# Stepwise substitution of a nanobody against a *Mycolicibacterium* PAS-domain RNA-binding protein

The target was an RNA-binding protein with a PAS domain from *Mycolicibacterium*, and the binder was a nanobody; residues are numbered sequentially along each chain as shown.

Target sequence: MPDGDGPAVDEAGPPQMHVGWFRFFADDERWDWSPEAQPVDRERVTRLLDGQRTATQPFTARDRIVDERGEVHDVAVVGHPLSDDGKVVGTQGVYVHVAPADAIRQQSISAAVAEIAENRSAIEQAKGMLMLIYRLDADQAFDLLKWRSQETNTRLRNLAAQLTADVVAMDYGDTLPTRAQFDEILLTAHLRIPDTG

Starting nanobody: EVQLVESGGGLVQPGGSLRLSCAASGGDSDLSKAGWFRQAPGKEREFVAAIFALIGLTAYADSVKGRFTISADNSKNTAYLQMNSLKPEDTAVYYCAKFTDGRYSDWGQGTLVTVSS

Predicted structure:
């Protein structure tokens, strides 16, 4: 496969991308990976994160890897500190591995990274709203969101996005909605999620 | 290795009431996130009610809304199901379950409720 420029015809479907999440805990040098993470992707991400395992600010990293067959793979990471009590204890984030023969490889990597970042933002927005509405800390708000996700068999990101949209659409004047109105939204948001899953 | 033990089942006439209890012991006995399920003879287990006790939020199956009430007392590591206006179709073995890490991870052995004349 030549370096970079030939269009792989993508007429059969979207670009072939492998996406996952990771967490690294510095104390015991332990990695947690999404269930779909392939061994080769784990190895590539681990090498790519060398020197970033206790980064104190969000970061991105990218590498172009040539495999034993001479084919070029692009790997990108969006990472940020994993903190406990305000102390950095590791790093966490998402990775994207784009298979060879993508005609728009760089554009595909950028788009995949933006989509992952947007999905995480939706969850954080929903957590923030639940923290305010129910006076929860961040872990408790996340627990509540997971609870609804499981009870309704809905993807967490989809539920978070719908919950945010529902809250934004609430019509209220000078007084905030009642607790009961928020409860109803939380209990029924899954019924308004589009079927594009 | 938390253990959940249901109690309070029995025979009751249609229109009657029962209160089920689920006591947790051992391991992580926190029932602040708990659910009740039931299984009638020859049927699959079905959801009845769930509670997120920290904020007092409850969810119910449509078939029991308005008749059943779930509650929890975290000081006693106990969850409850108050069942009113019981119908013959409520006859089932009722199971308590603890919600941990995004799923119902621990289950009791069940208590039988029979609604019959």
């Amino acid at each position: 496969m030549p370096d970079g420029d030939g269009p792989a015809v993508d007429e059969a479907g979207p670009p072939q991308m492998h996406v996952g999440w990771f967490r690294f805990f510095a104390d015991d040098e332990r990695w947690d990976w999404s269930p779909e993470a392939q061994p080769v992707d784990r190895e590539r991400v681990t090498r790519l994160l060398d020197g970033q395992r206790t980064a104190t600010q969000p970061f991105t990293a990218r590498d172009r890897i040539v495999d034993e067959r001479g084919e070029v793979h692009d790997v990108a990471v969006v990472g940020h500190p994993l903190s406990d009590d305000g102390k950095v204890v590791g790093t966490q984030g998402v990775y994207v591995h784009v298979a060879p023969a993508d005609a728009i490889r760089q554009q595909s990597i950028s788009a995949a990274v933006a989509e992952i970042a947007e999905n995480r933002s939706a969850i954080e927005q929903a957590k923030g709203m639940l923290m305010l509405i129910y006076r929860l800390d961040a872990d408790q708000a996340f627990d509540l969101l997971k609870w609804r996700s499981q009870e309704t068999n809905t993807r967490l990101r989809n539920l978070a996005a719908q919950l945010t949209a529902d809250v934004v659409a609430m019509d209220y004047g000078d007084t905030l909605p009642t607790r009961a109105q928020f409860d109803e939204i939380l209990l029924t948001a899954h019924l308004r999620i589009p079927d594009t899953g | 290795e938390v253990q959940l033990v249901e109690s309070g089942g029995g025979l009751v006439q249609p229109g009657g009431s029962l209160r089920l209890s689920c006591a947790a012991s051992g391991g992580d006995s926190d029932l602040s996130k708990a659910g009740w399920f039931r299984q009638a003879p020859g049927k699959e287990r079905e959801f009845v009610a769930a509670i997120f006790a920290l904020i007092g939020l409850t969810a119910y199956a449509d078939s029991v809304k308005g008749r059943f009430t779930i509650s929890a007392d975290n000081s006693k590591n106990t969850a409850y199901l108050q069942m009113n206006s019981l119908k013959p179709e409520d006859t089932a073995v009722y199971y308590c379950a603890k919600f941990t890490d995004g799923r119902y991870s621990d289950w009791g052995q069940g208590t039988l409720v029979t609604v019959s004349s």

All structures, contacts and changes in binding described here were computed with a structure prediction model, and none was measured in the laboratory.

## 1. L54F and F99Y

The first step took the starting nanobody as the incumbent, the best design so far, and combined L54F in CDR2 with F99Y in CDR3. The double variant is expected to be a far weaker binder, so the incumbent was kept. In the incumbent's model, binder L54 packed against the target's L136 and Q140, while binder F99 lay against the target's W147 and Q150. Neither new side chain could be placed with confidence. Phenylalanine is larger than leucine and may have crowded the site at 54, but the two substitutions were not separated.

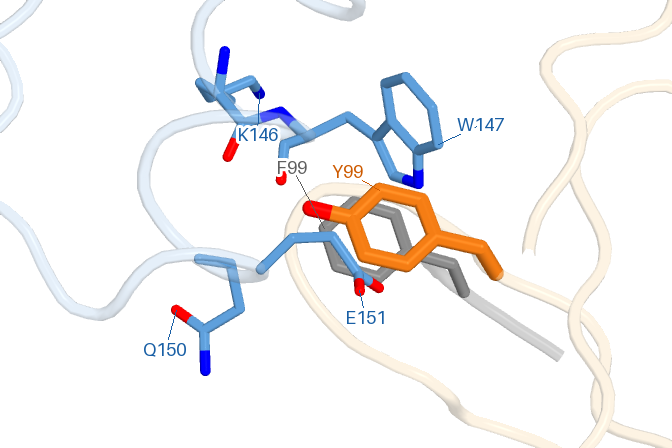
Close-up of F99Y, with the old side chain in gray, the new one in orange and the target's K146, W147, Q150 and E151 in blue. In every panel, a dashed line is a polar contact in that particular model; the text counts only contacts that most of the models share.

## 2. F52G and L57F

Two CDR2 positions were changed together in this step, F52G and L57F. The result is expected to be a far weaker binder than the incumbent, which stayed in place. Binder F52 had packed against the target's D143, L144 and W147, and binder L57 against W147, D183, L186 and L187. The model gave no reliable position for either replacement. Glycine has no side chain with which to replace the contacts of F52, a likely contributor to the loss, although L57F may have added to it.

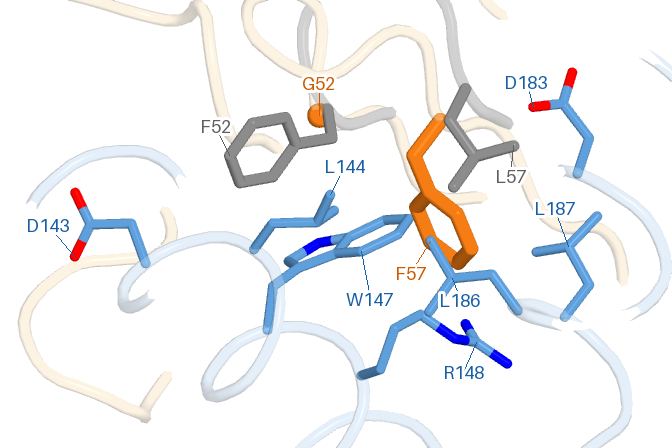
Close-up of L57F and F52G, laid onto the earlier design's pose, with the target's D143, L144, W147, R148, D183, L186 and L187.

## 3. I51P and A59E

This step paired I51P with A59E, both in CDR2. Compared with the incumbent, the variant is expected to be a far weaker binder, and it was set aside. Both original residues were minor participants: binder I51 made slight contact with the target's W147, and binder A59 with W147, R148 and L187. Such small contacts do not by themselves account for so large a loss. Proline restricts the backbone, so it may have disturbed the loop that carries the larger contacts. The variant's own interface was too uncertain to test this.

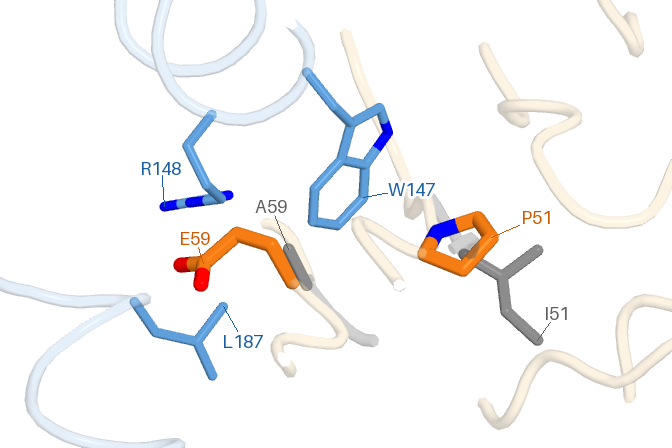
Close-up of A59E and I51P, laid onto the earlier design's pose, with the target's W147, R148 and L187.

## 4. L57V and G102K

Here L57V in CDR2 was joined with G102K in CDR3. The pair is expected to be a weaker binder, by a plain margin rather than an extreme one, and the incumbent was retained. Binder L57 had packed among the target's W147, D183, L186 and L187, whereas binder G102 only grazed Q150. The contacts of V57 and K102 could not be modelled reliably. Valine is shorter than leucine and probably filled the site at 57 less completely, but a share of the loss may belong to G102K.

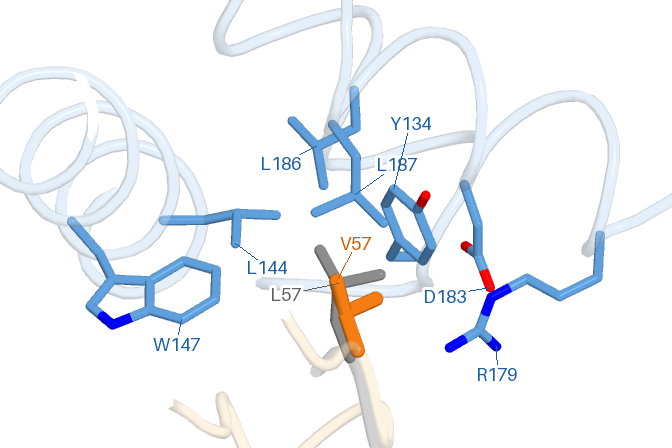
Close-up of L57V, with the target's Y134, L144, W147, R179, D183, L186 and L187.

## 5. L57W and F99L

The fifth step returned to position 57 with L57W and added F99L in CDR3. This combination is expected to be a far weaker binder than the incumbent, which again stood. The residues replaced were the leucine held between the target's W147, D183, L186 and L187, and the phenylalanine resting on W147 and Q150. No trustworthy arrangement emerged for the new pair. Tryptophan is much bulkier than leucine and may not have fitted at 57; the effect of F99L remained unresolved.

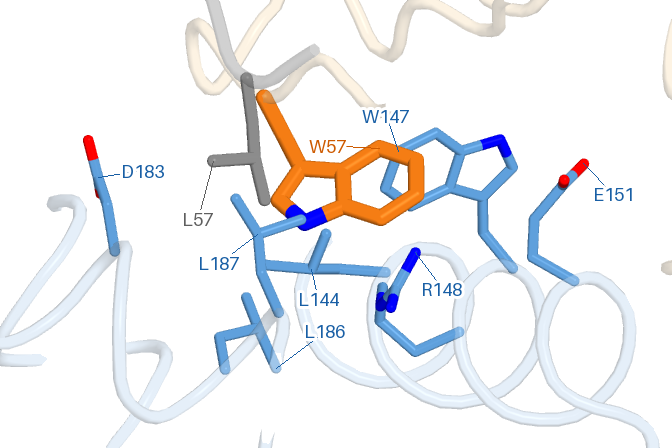
Close-up of L57W, laid onto the earlier design's pose, with the target's L144, W147, R148, E151, D183, L186 and L187.

## 6. I55W and R103Q

I55W in CDR2 and R103Q in CDR3 were introduced together. The variant is expected to be a far weaker binder and was not carried forward. Binder I55 had packed against the target's Y134, L136 and L144, and its backbone had hydrogen-bonded to R179. Binder R103 had no steady contact with the target, so I55W is the more natural suspect, though not a proven one. The model did not settle where W55 would go. Its large ring system may have been too big for a site occupied by isoleucine.

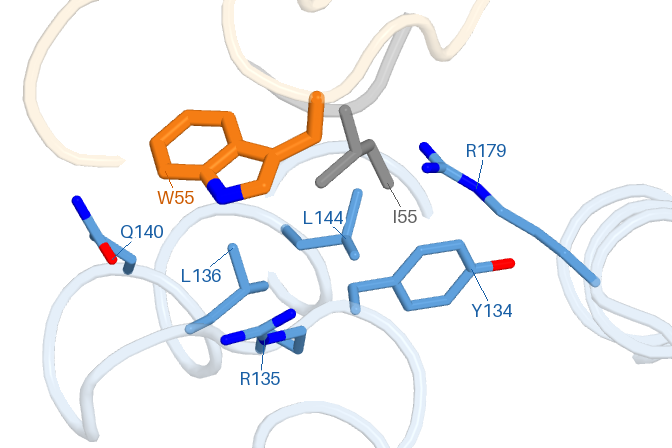
Close-up of I55W, with the target's Y134, R135, L136, Q140, L144 and R179.

## 7. G56D and D101G

This step placed an aspartate in CDR2 with G56D and removed one from CDR3 with D101G. The double variant is expected to be a stronger binder than the starting nanobody, and it became the new incumbent, with both substitutions carried forward. Binder position 56 went from no steady contact to a light touch on the target's R179, where opposite charges may help. Position 101 lacked a steady contact before and after. Elsewhere, binder K33 gained packing against W147 while A50 lost it. These modest shifts explain the gain only in part and do not show which substitution mattered.

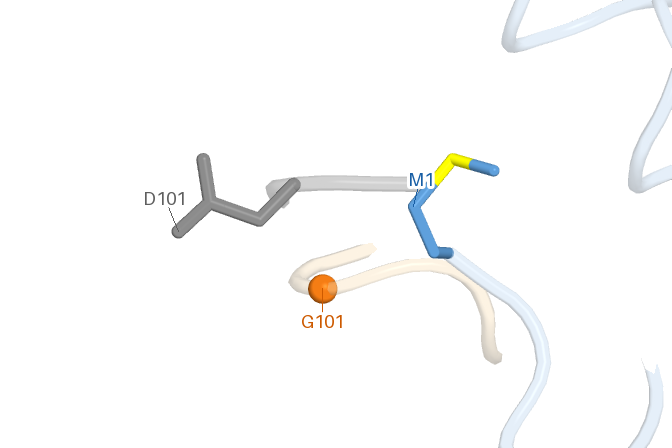
Close-up of D101G, with the target's M1.

## 8. F52Y and F99R

Two phenylalanines were replaced at once, through F52Y in CDR2 and F99R in CDR3. The outcome is expected to be a far stronger binder than the incumbent, so both substitutions were kept. Binder Y52 still packed against the target's D143, L144 and W147, and its side chain added hydrogen bonds to D143 and to the backbone of L144. Binder R99 kept its packing on Q150, gave up W147 and formed a salt bridge with E151. The new polar and charged contacts plausibly account for the gain, but the step did not divide it between the two positions.

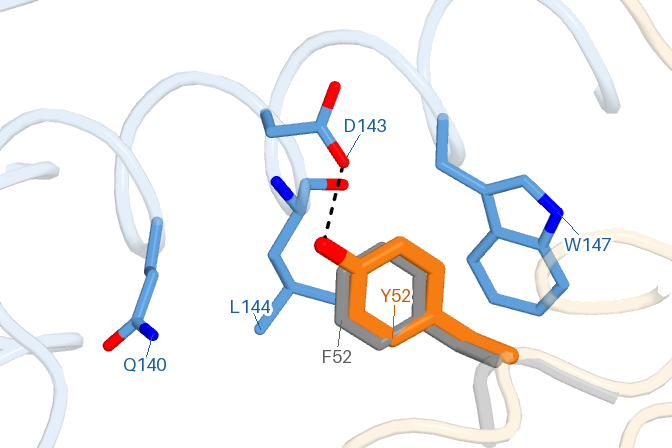
Close-up of F52Y, with the target's Q140, D143, L144 and W147.

## 9. A50V and I55M

The next pair, A50V and I55M, lay within CDR2. It is expected to be a far weaker binder than the incumbent, which was left unchanged. By this point binder A50 touched the target's W147 and E151 only lightly, while I55 packed against Y134 and L144 and kept its backbone hydrogen bond to R179. Neither replacement was positioned confidently. Both changes were hydrophobic for hydrophobic, so polarity offers no explanation; a difference in side-chain size or shape may have mattered, at one position or both.

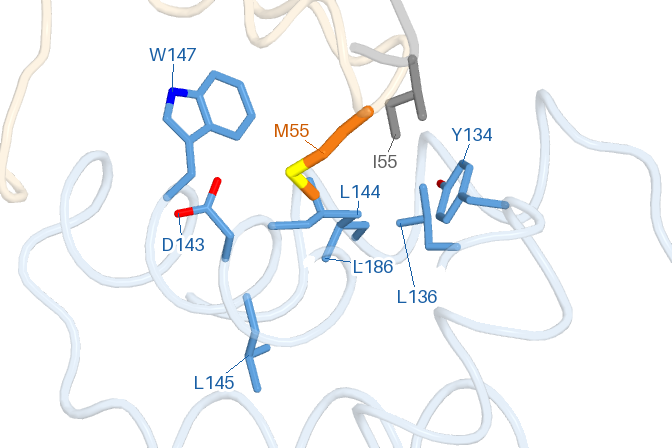
Close-up of I55M, laid onto the earlier design's pose, with the target's Y134, L136, D143, L144, L145, W147 and L186.

## 10. L54P and R99F

L54P in CDR2 was combined with R99F, which put back the original CDR3 phenylalanine. The variant is expected to be a far weaker binder, and the incumbent remained. This time the contacts could be compared. Binder P54 lost the steady packing of L54 on the target's L136 and Q140. Binder F99 packed against W147, Q150 and E151, but without a charge it could not keep the salt bridge to E151, a probable part of the loss. Damage also appeared elsewhere: Y52 lost its packing on D143 and its hydrogen bond to the L144 backbone, and L57 lost W147. The step could not assign these effects to one substitution.

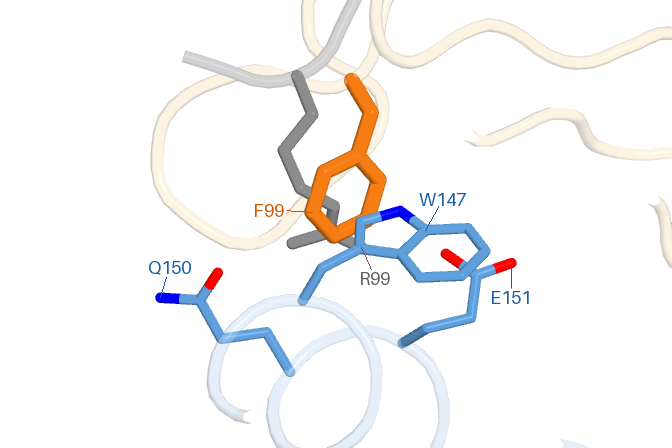
Close-up of R99F, with the target's W147, Q150 and E151.

## 11. T58G and S105D

This step joined T58G in CDR2 with S105D in CDR3. The pair is expected to be a stronger binder than the incumbent, and both substitutions were carried forward. The contacts do not explain why. Binder position 58 touched the target's L187 lightly before and after, and position 105 had no steady contact in either model. The gain therefore belongs to the pair, with its cause open.

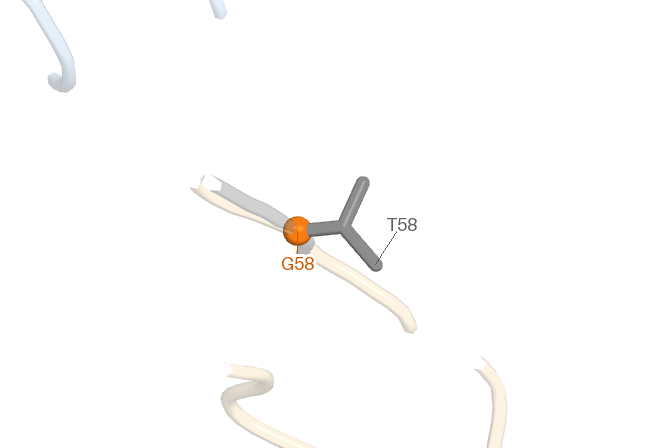
Close-up of T58G, where no target residue is close enough to be drawn.

## 12. Y52L and A59G

Y52L and A59G were tested together in CDR2. The variant is expected to be a far weaker binder than the incumbent, which was retained. Binder Y52 had packed against the target's D143, L144 and W147 and hydrogen-bonded to D143 and the L144 backbone; A59 had made only slight contacts with W147, R148 and L187. The variant's contacts were not modelled with confidence. Leucine's side chain cannot form hydrogen bonds, which probably hurt, but A59G was never tested apart from it.

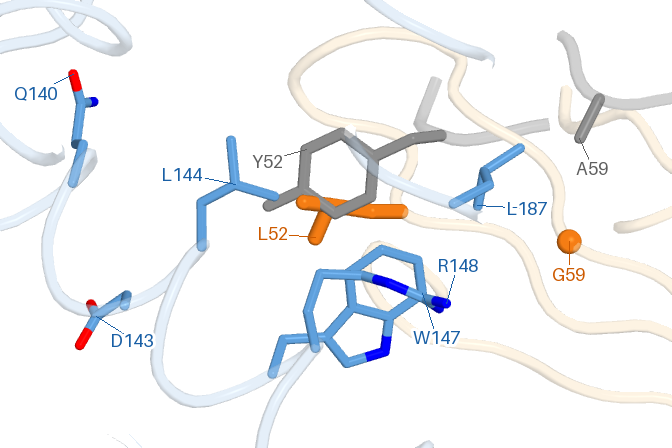
Close-up of Y52L and A59G, with the target's Q140, D143, L144, W147, R148 and L187.

## 13. I51F and I55R

Two CDR2 isoleucines were replaced, by I51F and I55R. Their combination is expected to be a far weaker binder, so neither was adopted. Binder I51 had made a slight contact with the target's W147. I55 had packed on Y134 and L144, with its backbone hydrogen-bonded to R179. The new interface was left undefined. Arginine would bring a positive charge to a largely hydrophobic site near the target's own positively charged R179, a likely disadvantage, although I51F may also have contributed.

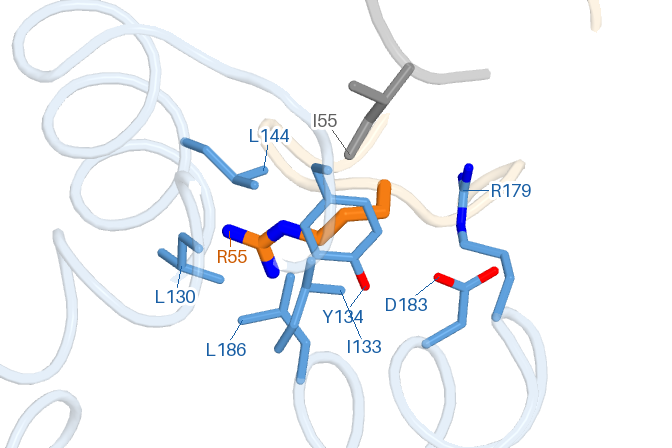
Close-up of I55R, laid onto the earlier design's pose, with the target's L130, I133, Y134, L144, R179, D183 and L186.

## 14. G58T and R99F

This step restored two starting residues, through G58T in CDR2 and R99F in CDR3. The reverted design is expected to be a far weaker binder than the incumbent, which held its place. Binder T58 touched the target's L187 as lightly as G58 had. At position 99 the change was clear: phenylalanine regained packing on W147 and kept Q150, but the salt bridge with E151 disappeared. That lost charge pairing is the likeliest reason visible in the contacts, though G58T was changed at the same time.

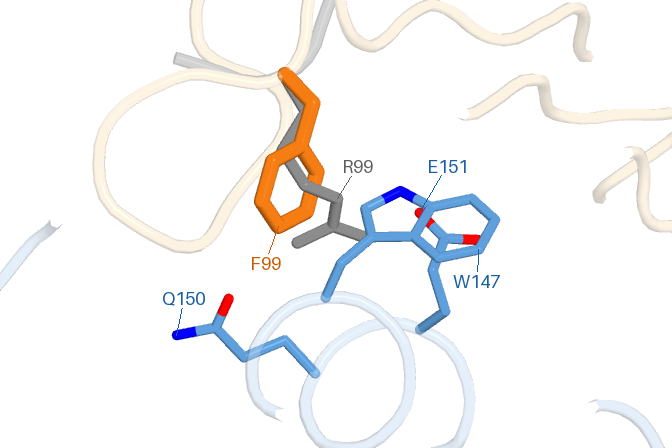
Close-up of R99F, with the target's W147, Q150 and E151.

## 15. Y52Q and L57H

Y52Q and L57H changed two of the main CDR2 contact residues. The double variant is expected to be a far weaker binder, and the incumbent was kept. Binder Y52 had supplied both packing and hydrogen bonds around the target's D143, L144 and W147, while L57 had packed against W147, D183, L186 and L187. The replacements had no dependable placement. Glutamine is polar but lacks tyrosine's aromatic ring, which may have cost packing; L57H could equally have contributed.

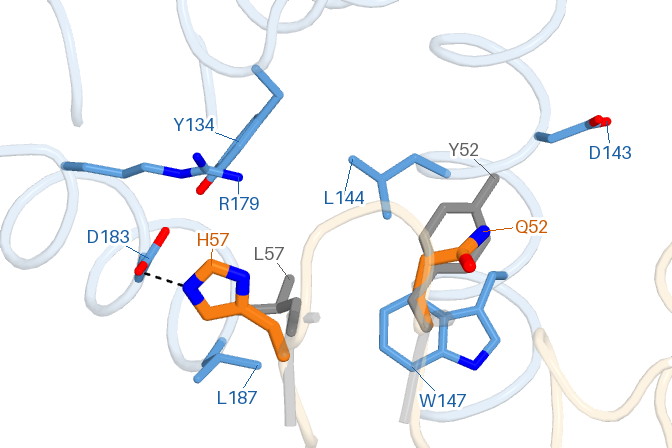
Close-up of Y52Q and L57H, with the target's Y134, D143, L144, W147, R179, D183 and L187.

## The final design

The best design was the incumbent from step 11, carrying F52Y, G56D, T58G, F99R, D101G and S105D. It is expected to be a far stronger binder than the starting nanobody, and its interface was modelled with confidence.

Final nanobody: EVQLVESGGGLVQPGGSLRLSCAASGGDSDLSKAGWFRQAPGKEREFVAAIYALIDLGAYADSVKGRFTISADNSKNTAYLQMNSLKPEDTAVYYCAKRTGGRYDDWGQGTLVTVSS

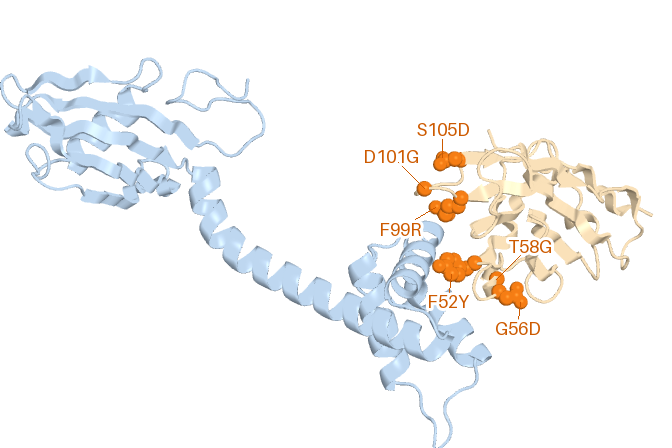
The whole final complex, with the target in pale blue, the binder in pale orange and the side chains that differ from the start as orange spheres.

## What this target wants from a binder

The predictions favor a CDR2 that packs against the target's helices, with polar and charged contacts around it. At binder position 52 they favor tyrosine, which combines an aromatic ring with hydrogen bonding to D143 and the L144 backbone; glycine, leucine and glutamine all appeared in weaker variants. Position 57 favors leucine against W147, D183, L186 and L187, since valine, phenylalanine, tryptophan and histidine all coincided with losses. Isoleucine at 55 and leucine at 54 are also best kept: tryptophan, methionine and arginine at 55, and phenylalanine and proline at 54, gave no gain.

At position 99, the predictions favor a positive charge facing E151. Arginine arrived with a large gain, and both returns to phenylalanine came with large losses. K33, which forms a salt bridge with D143, and Y104, which hydrogen-bonds to E151, completed the modelled interface but were never varied.

Changes at the lightly touching positions 50, 51 and 59 are best approached cautiously, as every variant there was predicted to be weaker. The pairs G56D with D101G and T58G with S105D are favored as pairs only. Because every step changed two residues, all these preferences are provisional, and single substitutions would be needed to separate them.